A nanobody against a PTS sugar transporter subunit

The target is subunit IIB of a PTS sugar transporter from Amedibacillus dolichus. The site takes in the protein's amino terminus, an exposed stretch of β-sheet and the helices on either side.

Target sequence: MINILLVCSAGMSTSMLMRKMQNEASARGVEAHIWAVGGVNAREAVDAADVVLLGPQIRFQKSSIEDMAKGKPVAVIDMESYGCMNGAKVLDFAIELYNNVAH

Starting nanobody: EVQLVESGGGLVQTGDSLRLSCAASGSISSRALMAWFRQAPGKQRELVARVDGGGVAKYADFAKVRFTISRDTAKQTVYLQMSSLRPEDTAVYYCAVFQPWHIYWGQGTQVTVSS

Backbone model:
């Protein structure tokens, strides 16, 4: 199972994106767990995650999150995919990041 | 609404074993991550081990050899089998469940390892 963490400002757009990502994973038969934090408890969440995706509004925190991640993949969701809630594209991105690192 | 209850902590000697349990009340997703963290006095809370909904475990480096995490999805319960305990394992151990938008934490169980 791929454990995908979204770190972002809390909001309905992020909740919808997560739902679309989960629906896409289910449709493909990919086992994924997708959850989000709004900033509080980010370190503990990053420690538990396989892949960390940042909302575009917090891209300036990328290096801080990478330090917490200790080599796990951390990347910023592009503004278009986030704004359009393109769950399939964001899921593809997360899977690619996951597959490109040692487990 | 989700409540986590840890048990199994205590005072033990170096080299002893302990098994921690944590049961969740309320509904959690079968996909949710369940984890054990620990916090020693004056230190930050650190991950010990986590297990995903598919049963795949990952461990902190200090735990890889001596500790085993497991879960019972039907009982919504996570376990930590700790072996070959050392004084540096002395800490409060916390259970955590990772759900959308919230990390639920137990109140913690004290583990004290004397030399």
């Amino acid at each position: 199972m791929i454990n995908i963490l979204l770190v972002c400002s809390a909001g309905m757009s992020t909740s919808m994106l997560m739902r679309k990502m989960q629906n896409e994973a289910s449709a493909r038969g990919v086992e994924a767990h997708i959850w989000a934090v709004g900033g509080v408890n980010a370190r503990e969440a990053v420690d538990a995650a396989d892949v960390v995706l940042l909302g575009p509004q917090i891209r300036f925190q990328k290096s801080s999150i990478e330090d917490m991640a200790k080599g796990k993949p951390v990347a910023v969701i592009d503004m278009e995919s986030y704004g359009c809630m393109n769950g399939a594209k964001v899921l593809d991105f997360a899977i690619e990041l996951y597959n490109n690192v040692a487990h | 609404e989700v409540q986590l209850v840890e048990s199994g902590g205590g005072l033990v000697q170096t080299g002893d074993s302990l098994r921690l349990s944590c049961a969740a009340s309320g509904s959690i997703s079968s996909r949710a991550l369940m984890a054990w963290f620990r916090q020693a006095p004056g230190k930050q809370r650190e991950l010990v081990a986590r297990v995903d909904g598919g049963g795949v475990a990952k461990y902190a480096d200090f735990a890889k050899v001596r500790f085993t995490i497991s879960r019972d999805t039907a009982k919504q319960t996570v376990y930590l089998q700790m072996s070959s305990l050392r004084p540096e394992d002395t800490a409060v151990y916390y259970c955590a469940v990772f759900q959308p938008w919230h990390i639920y934490w137990g109140q913690g169980t004290q583990v004290t390892v004397s030399s």

Numbering runs sequentially along each chain, not by an antibody scheme. All structures and binding outcomes here are computed, not measured.

At the start, the binder's Leu33 and Phe98 rest on the target's Trp35 and Ala48, CDR2 meets the amino terminus and Asp50, and the framework lies along the helix bearing Glu44. Each variant is built on the baseline, the best design so far.

We begin with lysine 58 to arginine in CDR2, where the lysine forms a salt bridge with target Asp50. Predicted binding moves in neither direction. The arginine finds no steady partner, which suggests this bridge contributes little.

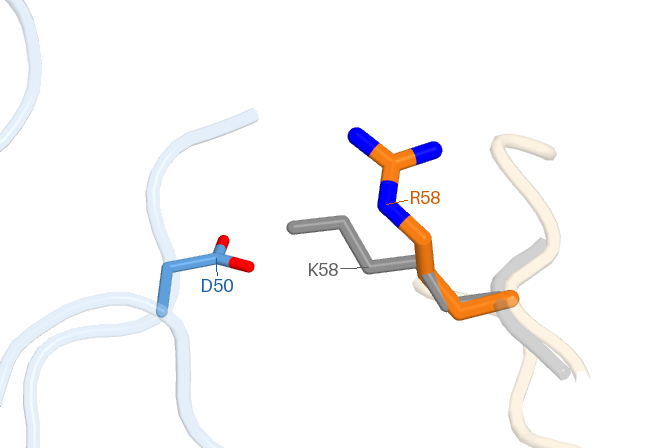
Lysine 58 to arginine near target Asp50, with the old side chain gray, the new one orange and target residues blue. Here and below, any dashes link polar atoms that lie close in one sampled model; the text goes by what most predictions agree on, which may be fewer bonds.

In CDR3, proline 100 to leucine comes with histidine 102 to leucine. Both old residues graze target Ala36, and the proline also brushes Trp35. With these mutations, predicted binding stays about put, and so does the baseline. Binder Leu100 makes a backbone hydrogen bond with target Ala36, and Phe98 reaches target Glu44, while Leu102 has no steady contact. The additions bring no evident net benefit.

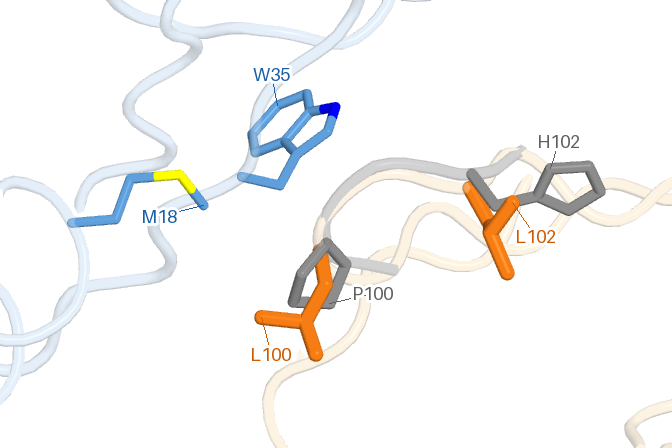
Proline 100 to leucine and histidine 102 to leucine, with target Met18 and Trp35.

Next are arginine 50 to lysine, aspartate 52 to serine and phenylalanine 98 to tyrosine. The arginine binds target Asp50 and the Ala48 backbone, the aspartate meets Met1 and Asn3, and the phenylalanine covers Trp35, Ala45 and Ala48. This variant has a weaker predicted interaction than the baseline, and no reliable pose emerges. Shortening the polar side chains may break their bonds, or the added hydroxyl may fit poorly.

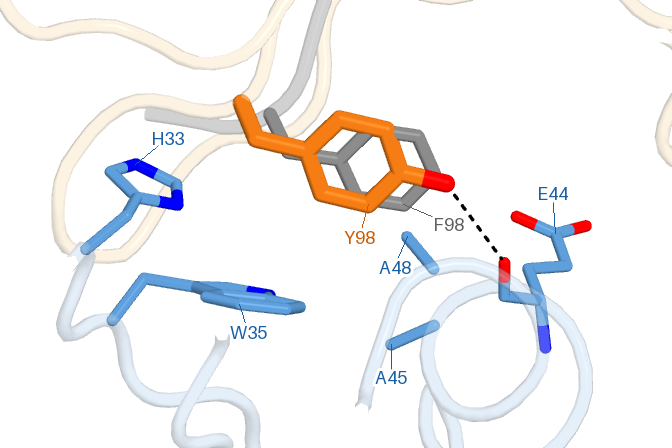
Phenylalanine 98 to tyrosine, with target His33, Trp35, Glu44, Ala45 and Ala48.

In CDR1, arginine 31 to proline and leucine 33 to tyrosine replace residues lying against target Gln22 and against Asn3, His33, Trp35 and Ala48, respectively. The pair greatly weakens predicted binding, leaving the pose uncertain. Proline could distort the loop, and tyrosine may be too large for the leucine's place.

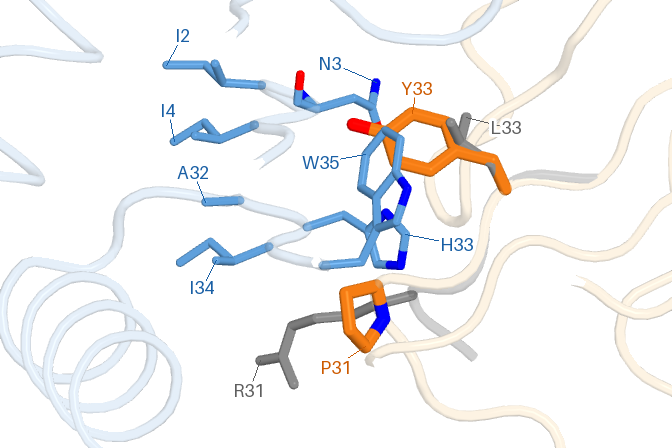
Arginine 31 to proline and leucine 33 to tyrosine, overlaid on the earlier pose near target Asn3, His33 and Trp35.

Proline 100 to glycine, alone, changes the residue that skims target Trp35 and Ala36. Against the baseline, the computed outcome is strongly positive, and this becomes the new baseline. Binder Gly100 hydrogen-bonds to the target's Ala36 backbone and Phe98 gains target Glu44, though binder Arg45 loses its salt bridge to that glutamate. Glycine has the backbone NH that proline lacks, but leucine made the same bond in a variant without gain, so small size or flexibility probably matters too.

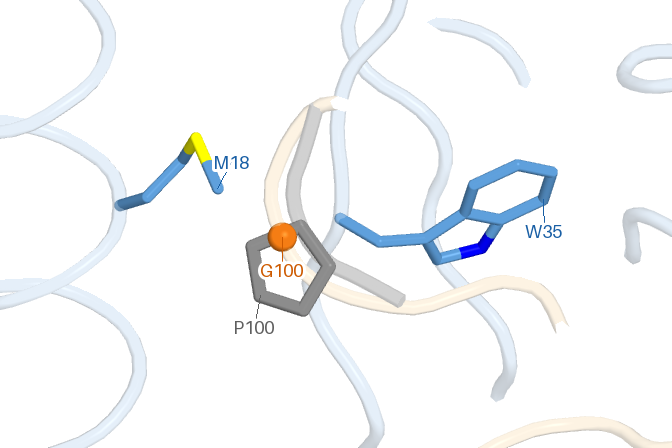
Proline 100 to glycine, with target Met18 and Trp35.

Aspartate 52 to tyrosine, glycine 54 to serine and glycine 100 to arginine follow. The aspartate bonds to target Asn3, Gly54 grazes target Met1, and Gly100 pairs with target Ala36. Predicted binding falls steeply, with no trustworthy pose. Losing the aspartate's bond or crowding position 100 could each account for it.

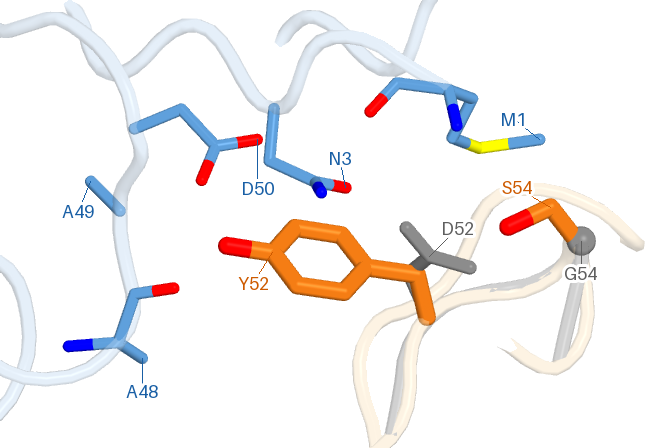
Aspartate 52 to tyrosine and glycine 54 to serine, overlaid on the earlier pose near target Met1, Asn3 and Asp50.

Another variant combines glycine 53 to phenylalanine, phenylalanine 98 to isoleucine and tryptophan 101 to asparagine. The glycine lies just beside target Met1, the phenylalanine covers Trp35, and the tryptophan spreads over Met18 and Val37 while bonding to Ser15. Make these changes and predicted binding goes far down. The model cannot place the binder with confidence, perhaps because CDR3 gives up so much aromatic surface.

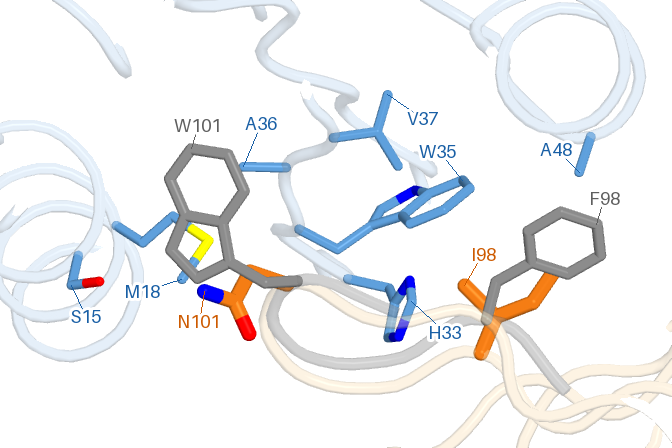
Phenylalanine 98 to isoleucine and tryptophan 101 to asparagine, with target Ser15, Met18, Trp35 and Val37.

Leucine 33 to tyrosine returns, now with arginine 50 to leucine and isoleucine 103 to tyrosine. The leucine sits on target Trp35, the arginine holds Ala48 and Asp50, and the isoleucine lightly meets Val37 and the Glu44 helix. The modelled interaction is much weaker than the baseline's, and its geometry is unresolved. Leucine cannot supply the arginine's salt bridge, and either tyrosine might crowd the interface.

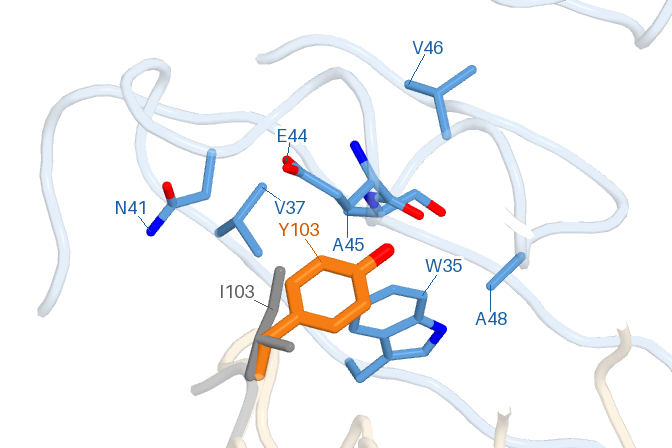
Isoleucine 103 to tyrosine, overlaid on the earlier pose near target Val37, Asn41, Glu44 and Ala45.

Phenylalanine 98 to serine removes the ring that lies across target Trp35, Glu44, Ala45 and Ala48. This single mutation sharply weakens predicted binding, and no convincing pose remains. Serine presumably leaves that largely nonpolar patch uncovered, which argues that the ring is an anchor.

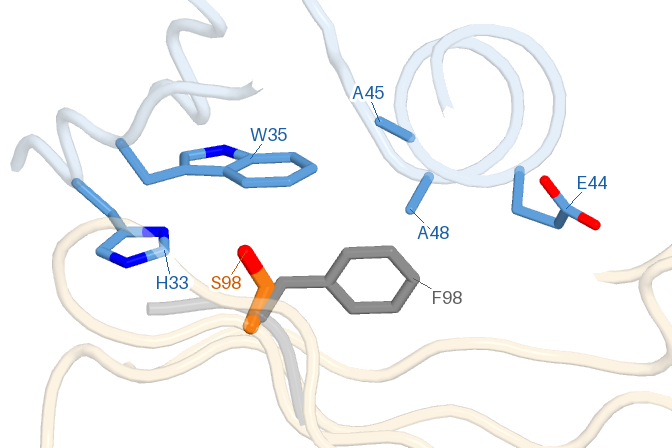
Phenylalanine 98 to serine, overlaid on the earlier pose near target Trp35, Glu44, Ala45 and Ala48.

Glycine 54 to glutamate adds a charge where the binder only brushes target Met1. The computed outcome is negative relative to the baseline. The glutamate bonds to the Met1 backbone but also presses against target Glu31, where like charges probably repel. Binder Leu33 loses target Trp35, Asp52 loses its bond to target Asn3, and Phe98 loses target Glu44.

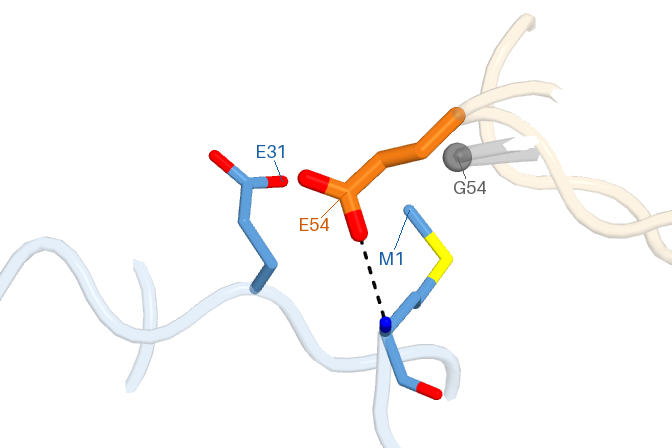
Glycine 54 to glutamate, with target Met1 and Glu31.

Arginine 31 to tryptophan and glycine 54 to tyrosine replace a residue resting on target Gln22 and His33 and one at the fringe of Met1. Predicted binding heads steeply downward. The tryptophan keeps Gln22 and makes a backbone bond to His33, and the tyrosine contacts target Met1 and Glu31. Binder Arg45 regains its salt bridge, but Asp52 loses its bond to target Asn3, hinting that the added bulk displaces CDR2.

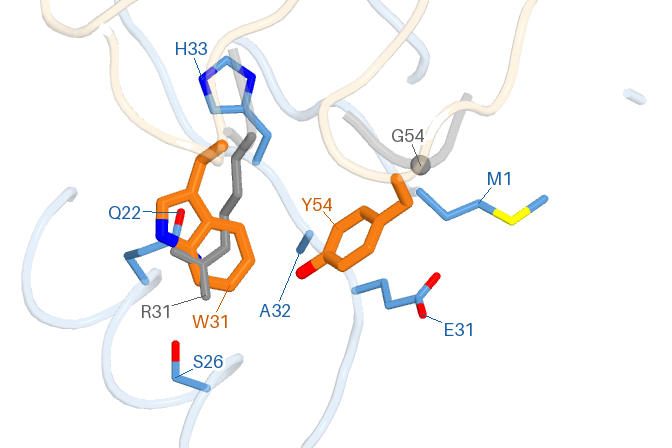
Arginine 31 to tryptophan and glycine 54 to tyrosine, with target Met1, Gln22, Glu31 and His33.

Arginine 31 to lysine and leucine 33 to glutamine alter the contacts with target Gln22 and His33 and with Asn3, Trp35 and Ala48. If you make both, predicted binding drops a long way and the pose becomes doubtful. Since lysine keeps the charge, the likelier cause is a polar amide against Trp35, though neither mutation is tested alone.

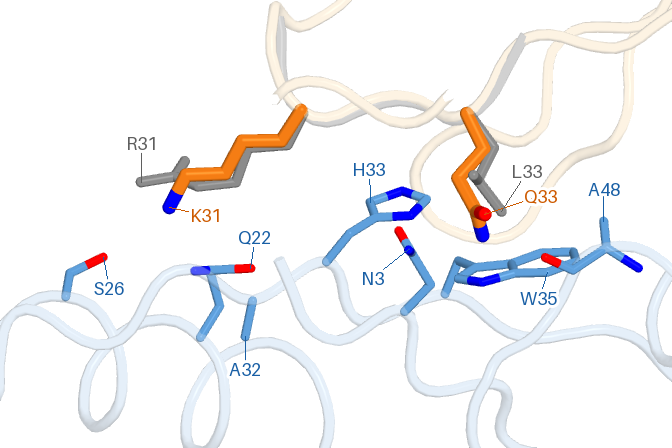
Arginine 31 to lysine and leucine 33 to glutamine, overlaid on the earlier pose near target Gln22, His33 and Trp35.

Then come arginine 31 to asparagine, alanine 32 to isoleucine and aspartate 52 to phenylalanine. The arginine meets target Gln22 and His33, the alanine grazes His33, and the aspartate contacts Met1 and Asn3. Carrying these, the binder is expected to bind far more weakly than the baseline, without a dependable pose. Phenylalanine cannot reproduce the hydrogen bond to Asn3, which may be part of the cost.

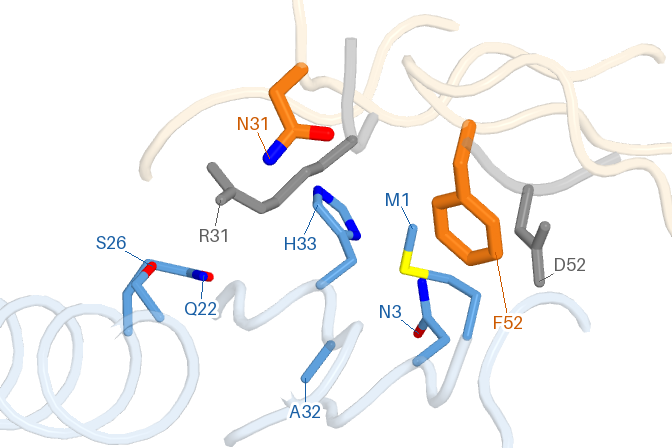
Arginine 31 to asparagine and aspartate 52 to phenylalanine, with target Met1, Asn3, Gln22 and His33.

Glycine 54 to leucine puts a hydrophobic side chain at the light contact with target Met1. It weakens predicted binding by a wide margin. The leucine lies against target Met1 and Glu31, and nothing is evidently lost elsewhere, so the contacts do not explain the drop.

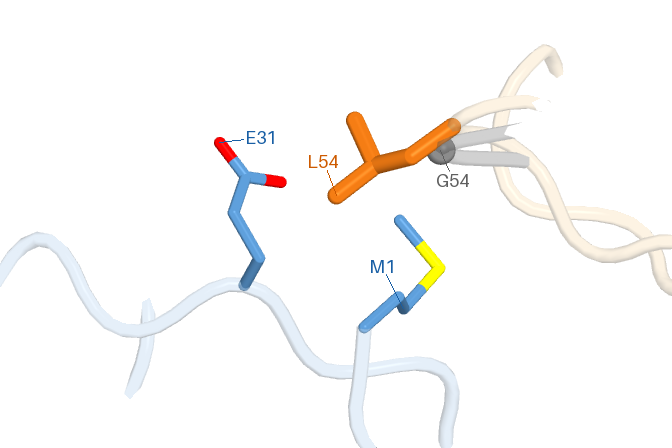
Glycine 54 to leucine, with target Met1 and Glu31.

Glycine 54 to serine is now paired with isoleucine 103 to threonine. The glycine skims target Met1, and the isoleucine skims Val37, Asn41, Glu44 and Ala45. The computed outcome is positive, and both mutations enter the baseline. The serine contacts target Met1 and hydrogen-bonds to Glu31, the threonine only grazes Val37, and binder Arg45 recovers its bridge to target Glu44. A small hydroxyl plausibly suits Glu31 better than the larger side chains did, but the threonine may share the credit.

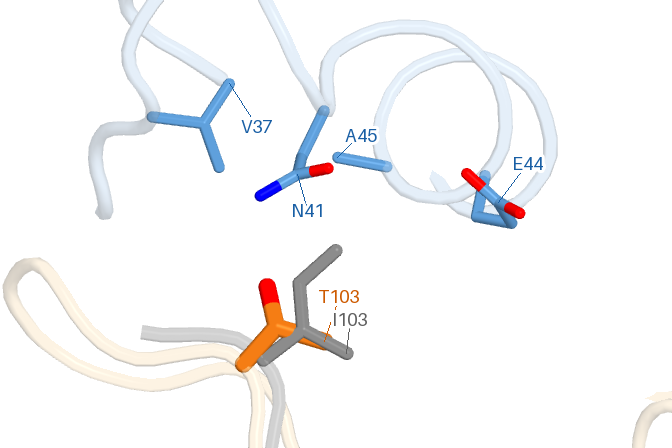
Isoleucine 103 to threonine, with target Val37, Asn41, Glu44 and Ala45.

Phenylalanine 98 to isoleucine and tryptophan 101 to isoleucine replace the ring over target Trp35 and the Glu44 helix and the ring spanning Cys8, Ala10, Thr14, Ser15, Ala36 and Val37. Predicted binding shifts far downward. Binder Ile98 keeps Trp35 and a backbone bond to His33 but loses the helix, as does binder Trp105. Ile101 makes only glancing contacts, with no bond to Ser15. Isoleucine seems too short to stand in for these rings.

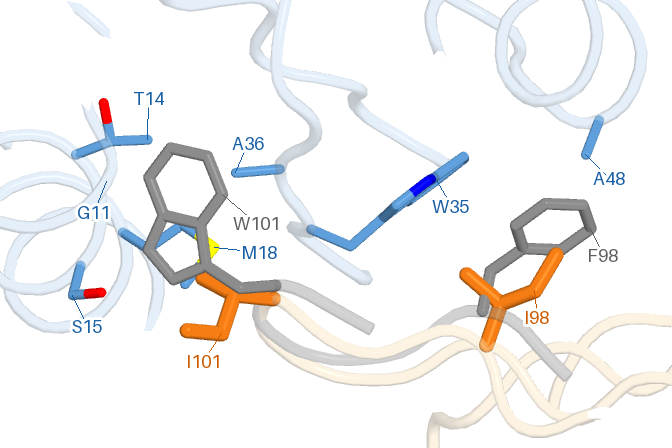
Phenylalanine 98 and tryptophan 101 to isoleucine, with target Ser15, Met18, Trp35 and Ala48.

Leucine 33 to tryptophan, glycine 53 to threonine and glycine 100 to threonine enlarge residues facing target Trp35, Met1 and Ala36, respectively. With all three, predicted binding goes down heavily, and the binder has no well-defined placement. Crowding is a reasonable guess, though we cannot say where.

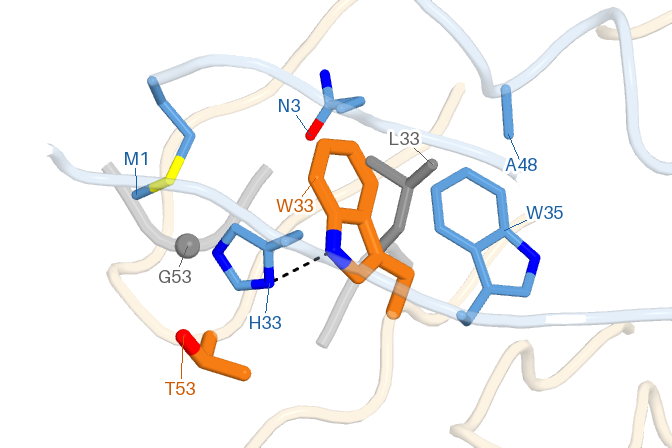
Leucine 33 to tryptophan and glycine 53 to threonine, with target Met1, Asn3, Trp35 and Ala48.

Isoleucine 28 to leucine joins arginine 31 to isoleucine and tryptophan 101 to glutamate. The isoleucine has no steady contact, the arginine lies on target Gln22 and His33, and the tryptophan bonds to Ser15 amid broad packing. This variant forms a stronger predicted interaction than the baseline and replaces it. Binder Leu28 stays clear of the target, while Ile31 keeps Gln22 and His33 and adds Met1. Binder Glu101 retains a hydrogen bond to target Ser15 and rests on Met18. That bond may matter more than the tryptophan's bulk, although no mutation here is isolated.

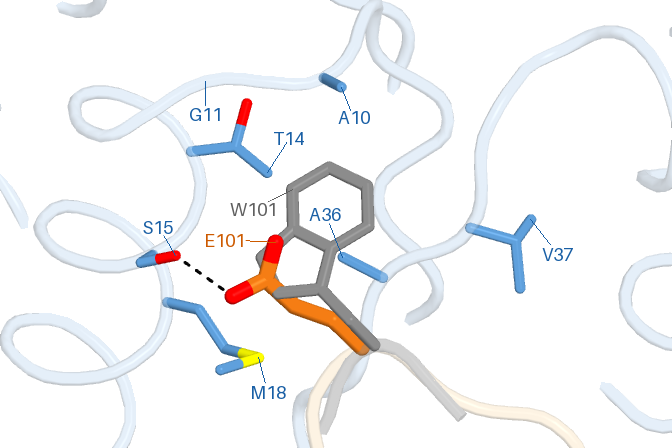
Tryptophan 101 to glutamate, with target Thr14, Ser15, Met18 and Val37.

This variant is the best overall, with a confidently modelled interface and far better predicted binding than the start. It carries Leu28, Ile31, Ser54, Gly100, Glu101 and Thr103.

Final nanobody: EVQLVESGGGLVQTGDSLRLSCAASGSLSSIALMAWFRQAPGKQRELVARVDGSGVAKYADFAKVRFTISRDTAKQTVYLQMSSLRPEDTAVYYCAVFQGEHTYWGQGTQVTVSS

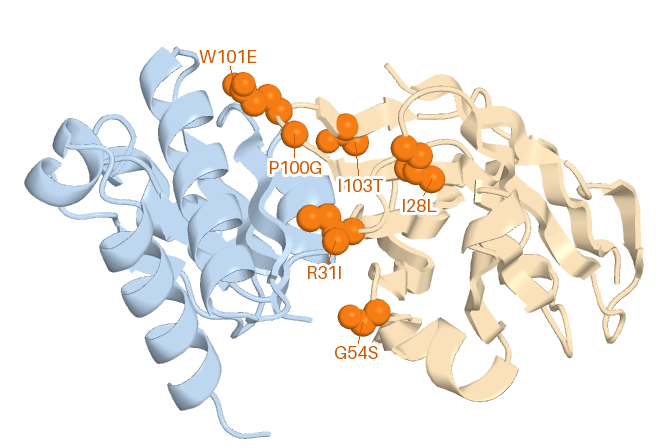
The final complex, with the target pale blue, the binder pale orange and side chains that differ from the start as orange spheres.

The predictions favor a binder that covers target Trp35 and Ala48 with Phe98 and Leu33, and brings Gly100 against the Ala36 backbone. The evidence is most direct for positions 98 and 100, each changed alone. Around this core, the best model keeps binder Arg50 on target Asp50, Asp52 on target Asn3 and Arg45 on target Glu44. More tentatively, it favors a small hydroxyl at binder position 54 for target Glu31, a nonpolar side chain at 31 beside Met1 and His33, and a hydrogen-bonding partner at 101 for Ser15. The changes to avoid are bulk or negative charge at binder position 54, shrinking Phe98, and probably aromatic or polar replacements for Leu33.